Shaping a minibinder against prophage PssSM-03

The target is a protein from the Pseudomonas prophage PssSM-03, or possibly one domain of it.

Target sequence: MSKQFDMELFLAGVLTGSHATRRRHVRQAKIIQAEIAEHWQRKTPWAWQRKHVAWFLDHRLAERSQATRYYYLLTVQLLARRLETSWVFHR

Starting minibinder, 64 residues: MISEDEIDEVLDFLEPNEEVYDKFMNYLDNGEISSEDREAIYKYVKASPDKGKEIAELLEKFEQ

Structure prediction before any mutation:
């Protein structure tokens, strides 16, 4: 069962809100995971540092709208809470 | 700018239509959308007699 990382299970303890809201957070977290894994070869959130997440926000979202960045930042906050870390990022 | 609660209200409304939900998620994630996909979202939203106007107004706010 633990052969592959399961983002939904990983976030289960910190996810709140409606089913659709939780689905958005999981979808966005999976996108973050895939991009960091491709660029940094860090395959799970346990291997992430602030610089990996900052890179995602600054490079993959650089040309996205302010609204898109904001919603990803909310998902990043949940990831940080689950990792018990206190990353701080600008809007 | 539209709040997280407001965007989540839109997502809750769209969720029964998997195709429209995915189109809106792509819009949210990419910050852009094709004319066809945008039309499909608004058509679904405006077809609702109860919440269609409210959701359409939130979509317009999102697009500002």
């Amino acid at each position: 069962m633990s052969k592959q990382f399961d983002m939904e299970l990983f976030l289960a303890g910190v996810l709140t809100g409606s089913h659709a809201t939780r689905r958005r957070h999981v979808r966005q977290a999976k996108i973050i995971q895939a991009e960091i894994a491709e660029h940094w070869q860090r395959k799970t959130p346990w291997a992430w540092q602030r610089k990996h997440v900052a890179w995602f926000l600054d490079h993959r979202l650089a040309e996205r709208s302010q609204a898109t960045r904001y919603y990803y930042l909310l998902t990043v906050q949940l990831l940080a809470r689950r990792l018990e870390t206190s990353w701080v990022f600008h809007r | 700018m539209i709040s997280e609660d407001e965007i989540d209200e839109v997502l809750d409304f769209l969720e029964p239509n998997e195709e429209v939900y995915d189109k809106f998620m792509n819009y949210l994630d990419n910050g852009e959308i094709s004319s066809e996909d945008r039309e499909a979202i608004y058509k679904y939203v405006k077809a609702s007699p109860d919440k269609g106007k409210e959701i359409a107004e939130l979509l317009e706010k999102f697009e500002q």

The site on the target is mostly helical. One stretch supplies H19, A20, T21, R23, R24, R27, Q28 and I31, and another supplies A67, T68, Y70, Y71, Y72 and L74, with S18, R64 and R91 in loops. All structures and binding effects described here are computed predictions, not laboratory measurements.

Each design is made from the running best. At first that is the starting binder, which cannot be placed on the target with confidence.

Where does a design with D8→Y, in the binder's first helix, land relative to the running best? Below it, by prediction. Neither version has a reliable position on the target, so contacts cannot explain the drop.

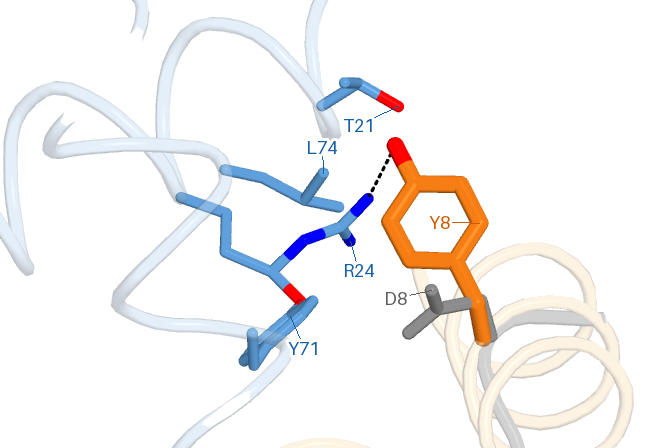
D8→Y near target T21, R24, Y71 and L74, with the old binder laid onto the new pose, the old side chain gray, the new one orange and target residues blue. These views use one predicted model apiece and draw its polar contacts as dashes; the description keeps to bonds found in a majority of the models.

Could I7→W in the binder's first helix, with M25→Y and D29→F in its second, boost affinity? No, predicted binding falls. The added aromatic rings leave the placement uncertain, and no single change can be blamed.

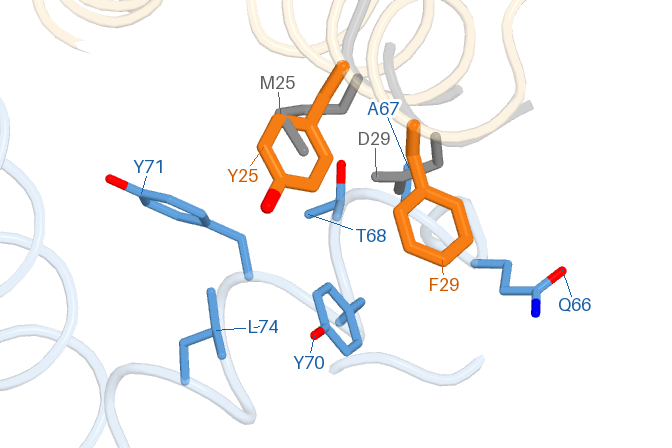
D29→F and M25→Y, overlaid near target A67, T68, Y70 and Y71.

What is the predicted effect, of D12→S and E15→W in the binder's first helix plus D29→L in its second? Negative. Three acidic side chains go at once, and with no dependable pose their roles remain unclear.

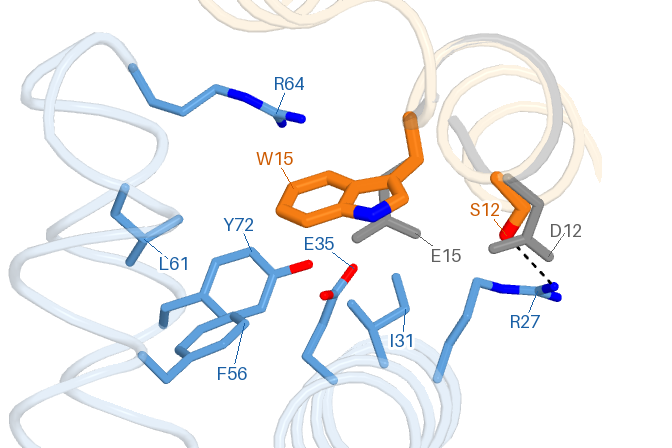
E15→W and D12→S, overlaid near target R27, I31, R64 and Y72.

Where does S3→T, in the binder's opening loop, land? On par in the prediction, so the starting binder stays the running best. Threonine adds a methyl group and only grazes target Y71, probably too little to matter.

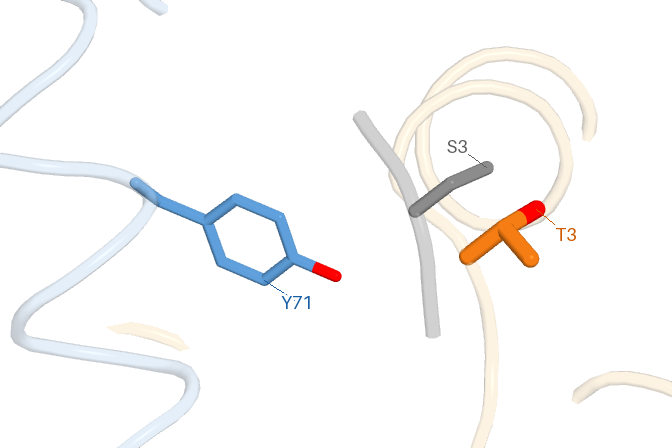
S3→T beside target Y71.

Could D12→K, which reverses a charge on the binder's first helix, strengthen binding? Yes, predicted binding improves, and this design becomes the running best. The binder now has a defined pose, with its K12 against target S18. Lysine's longer chain may reach where aspartate cannot, and its positive charge may ease repulsion along a very acidic helix.

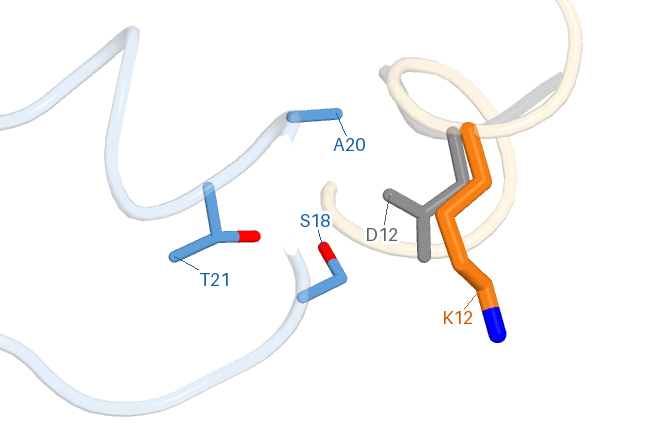
D12→K with target S18, A20 and T21.

Binder E4, at the start of the first helix, forms a salt bridge with target R24 and rests against target L74. What does E4→P do to binding? The predicted effect is negative. Proline lies against target Y70 and L74, but the salt bridge goes, as does a hydrogen bond from binder Y21 to the backbone of target R24. In this setting, the new packing apparently fails to repay those losses.

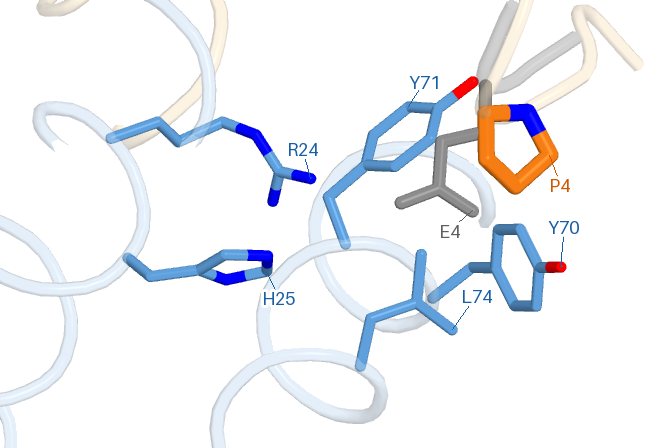
E4→P with target R24, Y70, Y71 and L74.

Binder I7, in the first helix, leans on target Y71. Where does I7→L land? Far above the running best in predicted binding, and it is carried forward with D12→K. Leucine keeps the contact with target Y71 and also reaches target R24. It is the same size as isoleucine but branches farther from the backbone, which likely fits this spot better and generally suits a helix.

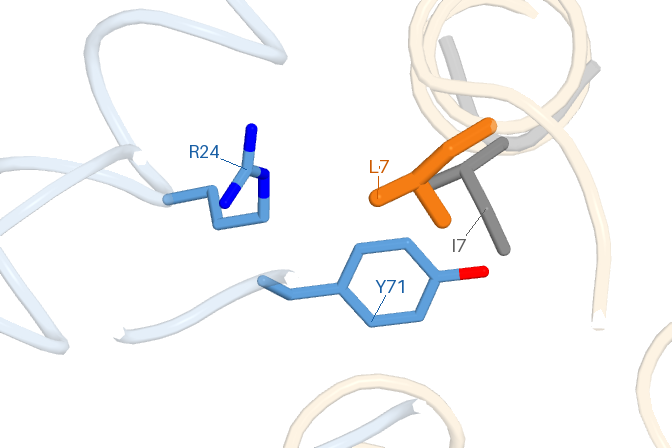
I7→L with target R24 and Y71.

A turn farther along, binder L11 sits against target A20 and R24. Could L11→H raise affinity? No, it is predicted to cut binding sharply. Histidine touches the same residues, and binder E4 and L28 gain contacts with target H25 and R24, respectively. However, binder E15 loses its packing against target H19 and A20 and its hydrogen bond to the latter's backbone. The polar ring may shift how the helix sits.

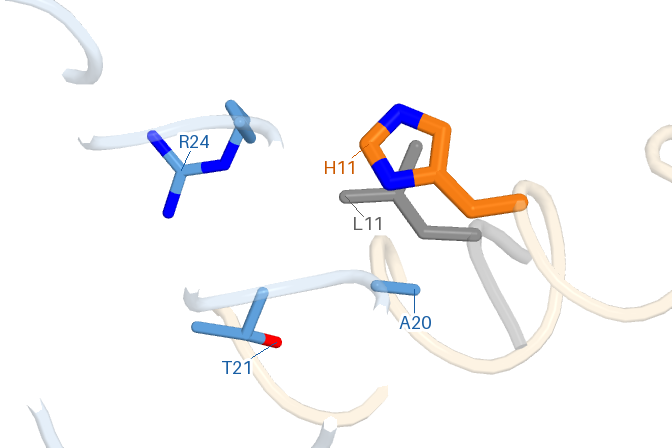
L11→H with target A20, T21 and R24.

Binder L7 contacts target R24 and Y71, binder D8 hydrogen-bonds to target S18 and T21, and the backbone of binder N30, in the second helix, bonds to target R64. What is the joint effect of L7→Q, D8→S and N30→Q? Strongly negative, by prediction. The binder no longer has a reliable placement. Making a nonpolar contact polar and shortening a hydrogen-bonding side chain could both hurt, but the three changes cannot be separated.

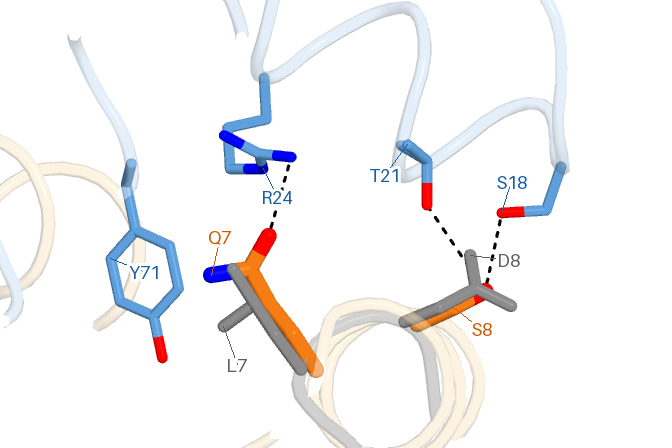
L7→Q and D8→S with target S18, T21, R24 and Y71.

Binder D29, in the second helix, makes a salt bridge with target R27, hydrogen bonds with target Q28 and Y72, and a bond from its backbone to target R64. Where does D29→E land? Below the running best in modelled binding. Glutamate keeps the salt bridge and touches target I31, but those hydrogen bonds disappear. The charge is unchanged, so the network seems to depend on aspartate's shorter reach.

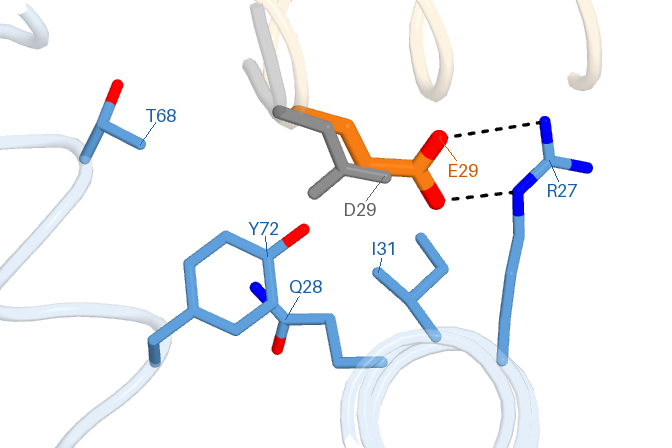
D29→E with target R27, Q28, I31 and Y72.

Could L11→Y, replacing the binder leucine that meets target A20 and R24, boost binding? No, predicted binding drops steeply. Tyrosine keeps both contacts and adds a hydrogen bond to target R24, yet binder E15 loses its bonds to target H19 and the backbone of target A20. The bulky ring probably costs more next door than its own new bond is worth.

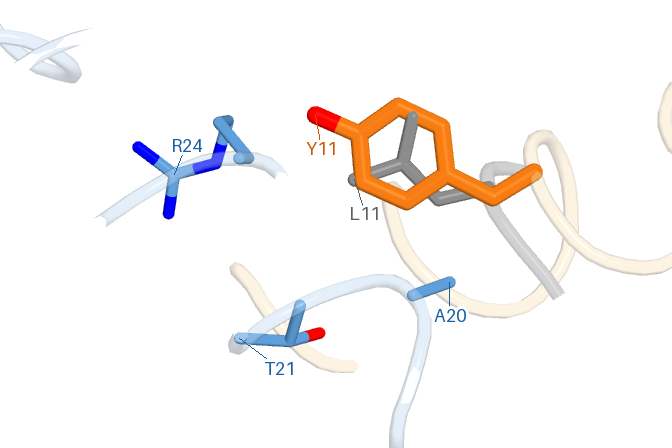
L11→Y with target A20, T21 and R24.

Binder F62, in the fourth helix, only brushes target Y71. What is the effect of F62→L? Neutral, as computed, and the change is not kept. Leucine makes fuller contact with target Y71, while binder D29 loses its hydrogen bond to target Q28. The two may cancel, or this position may matter little.

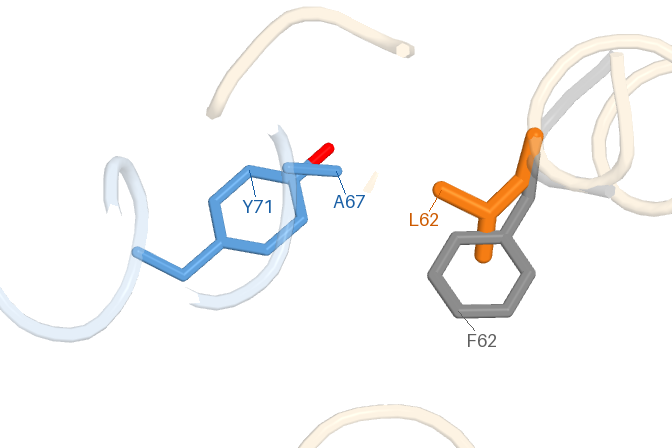
F62→L with target A67 and Y71.

Binder E4 pairs with target R24 and touches target L74. In the binder's second helix, E18 forms a salt bridge with target R23, while Y21 lies against that arginine and hydrogen-bonds to the backbone of target A20 and R24. Where does a design with E4→P, E18→D and Y21→F land? Above the running best in predicted binding, so all three join D12→K and I7→L.

Proline meets target Y70 and L74, aspartate keeps the salt bridge to target R23, and phenylalanine keeps the ring contact without tyrosine's hydrogen bonds. E4→P alone was unfavorable earlier, so the gain may come from its companions, or proline may fit better now that binder L7 is present. No single change can take the credit.

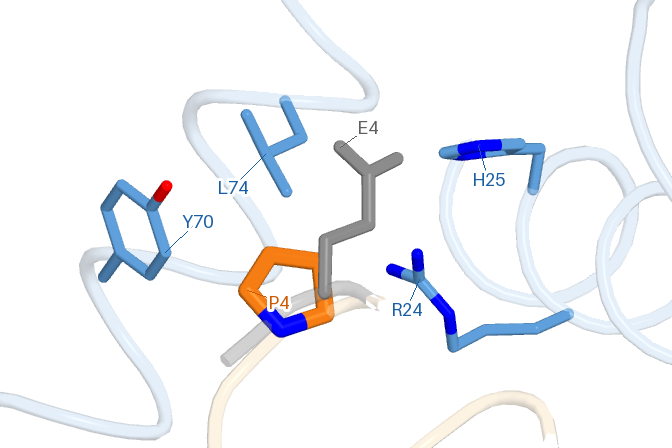
E4→P with target R24, H25, Y70 and L74.

Binder P4 now rests on target Y70 and L74. Could P4→M improve affinity? No, a large loss is predicted. Methionine touches both residues and target Y71 too, but the hydrogen bond from the backbone of binder I2 to target Y71 is gone. Proline's rigid ring may help position the opening loop in a way that a flexible side chain does not.

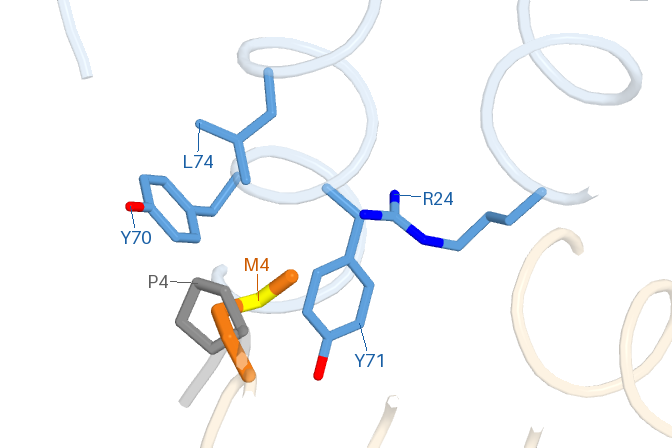
P4→M with target R24, Y70, Y71 and L74.

Binder F21 lies against target R23. What is the effect of F21→I? Strongly negative in the prediction. Isoleucine hardly reaches the arginine, binder D18 loses its salt bridge there, and binder D29 loses its bonds to target R64 and Y72, despite some new packing along the second helix. A flat aromatic ring likely supports the arginine and seats the helix better than a short, branched side chain.

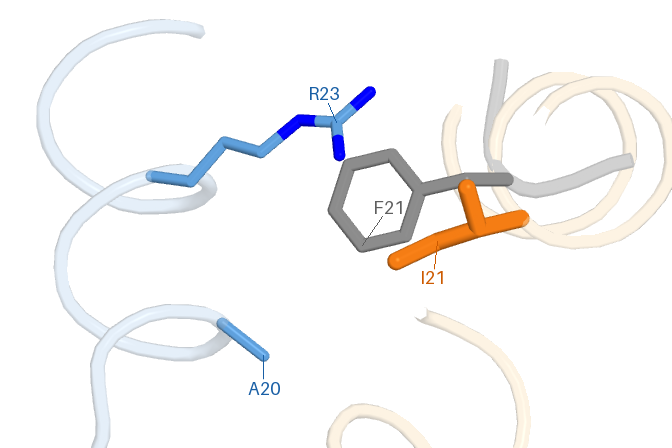
F21→I with target A20 and R23.

Binder L7 touches both target R24 and Y71. Where does L7→W land? Far below the running best, by prediction. Tryptophan contacts target Y71 and hydrogen-bonds to it, but gives up target R24. As with isoleucine, touching the tyrosine alone seems less useful than spanning both residues.

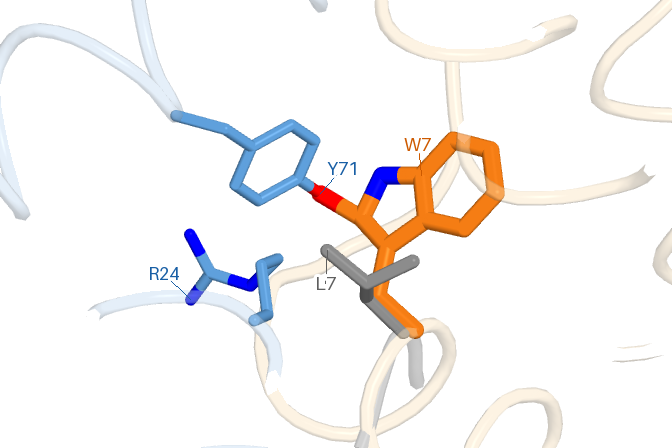
L7→W with target R24 and Y71.

Binder D8 hydrogen-bonds to target S18 and T21. Could D8→L tighten binding? No, modelled binding is much weaker, and the binder's position becomes uncertain. Leucine resembles aspartate in shape, but its side chain cannot accept hydrogen bonds, which suggests that those bonds help anchor the first helix.

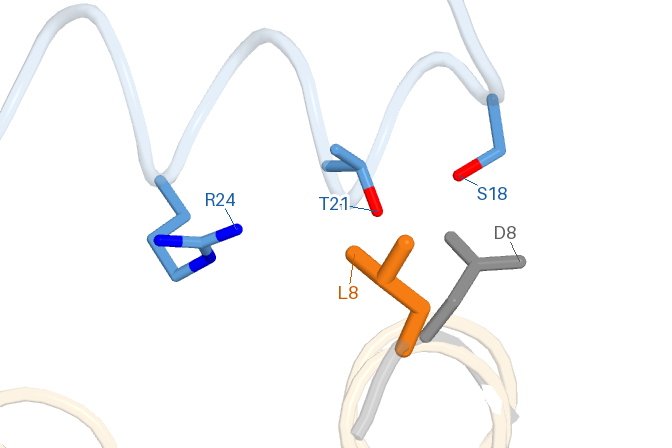
D8→L, laid onto the earlier design's pose, with target S18, T21 and R24.

The backbone of binder I2 bonds to target Y71, binder E15 bonds to target H19 and touches target A20, and binder D18 pairs with target R23. What is the combined effect of I2→M, E15→R and D18→E? Strongly negative, as computed, with no trustworthy pose left. Another arginine beside an arginine-rich surface is a plausible cause, particularly as glutamate at binder position 18 formed the salt bridge before, but this design does not isolate it.

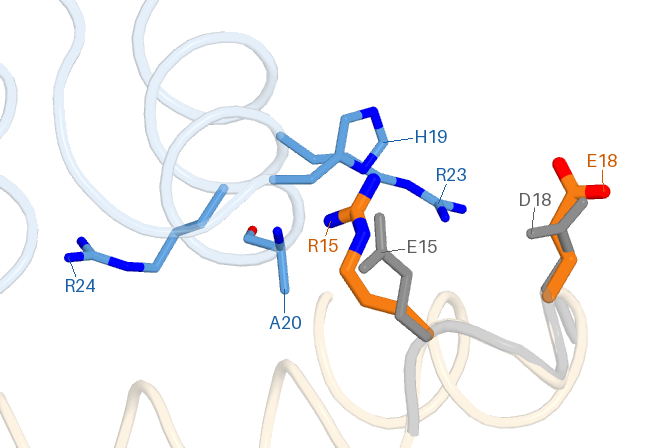
E15→R and D18→E, laid onto the earlier design's pose, with target H19, A20, R23 and R24.

In the running best, binder L11 rests against target R24. Where does L11→F land? Far below it in predicted binding. Phenylalanine keeps that contact, but binder D22 loses its salt bridge to target R23. Since this nonpolar ring fares as poorly as histidine and tyrosine, shape is a likelier problem than polarity.

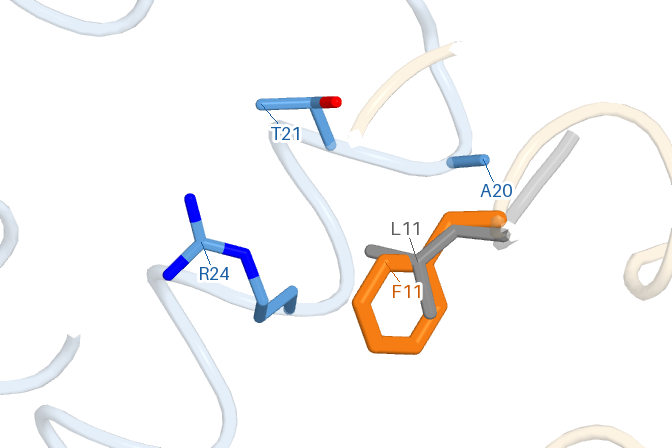
L11→F with target A20, T21 and R24.

The best design overall carries E4→P, I7→L, D12→K, E18→D and Y21→F. It is predicted to bind far better than the starting binder, and its interface is modelled with confidence.

Final sequence: MISPDELDEVLKFLEPNDEVFDKFMNYLDNGEISSEDREAIYKYVKASPDKGKEIAELLEKFEQ

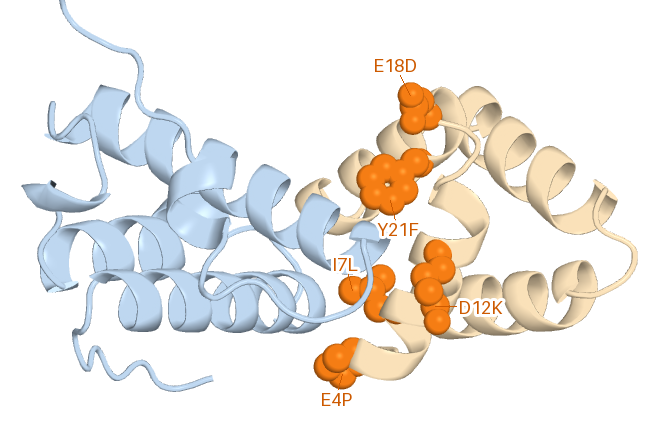
The whole final complex, with the target pale blue, the binder pale orange and side chains that differ from the start as orange spheres.

The predictions favor a binder that presents two helices, with acidic side chains for the target's arginines and polar groups and closely fitted nonpolar ones between them. On the first helix, they favor leucine at position 7 to span target R24 and Y71, leucine at 11 against target R24, and aspartate at 8 to bond with target S18 and T21. Lysine is preferred to aspartate at binder position 12, beside target S18, and binder E15 engages target H19 and A20. Proline at binder position 4 covers target Y70 and L74, though it is favored only in company with the other retained changes.

On the second helix, the predictions favor an aromatic ring at position 21 against target R23, and a short aspartate at 29 to link target R27, Q28 and Y72. Binder D18 and D22 add salt bridges to target R23, and binder D22, M25 and N26 all meet target R27, although none of these is changed on its own.

The things to avoid are rings at binder position 11, tryptophan at 7, leucine or tyrosine at 8, methionine at 4, isoleucine at 21, a longer acid at 29 and, less certainly, a positive charge at 15. On this target, a new contact is seldom predicted to pay when it disturbs the hydrogen bonds and salt bridges around it.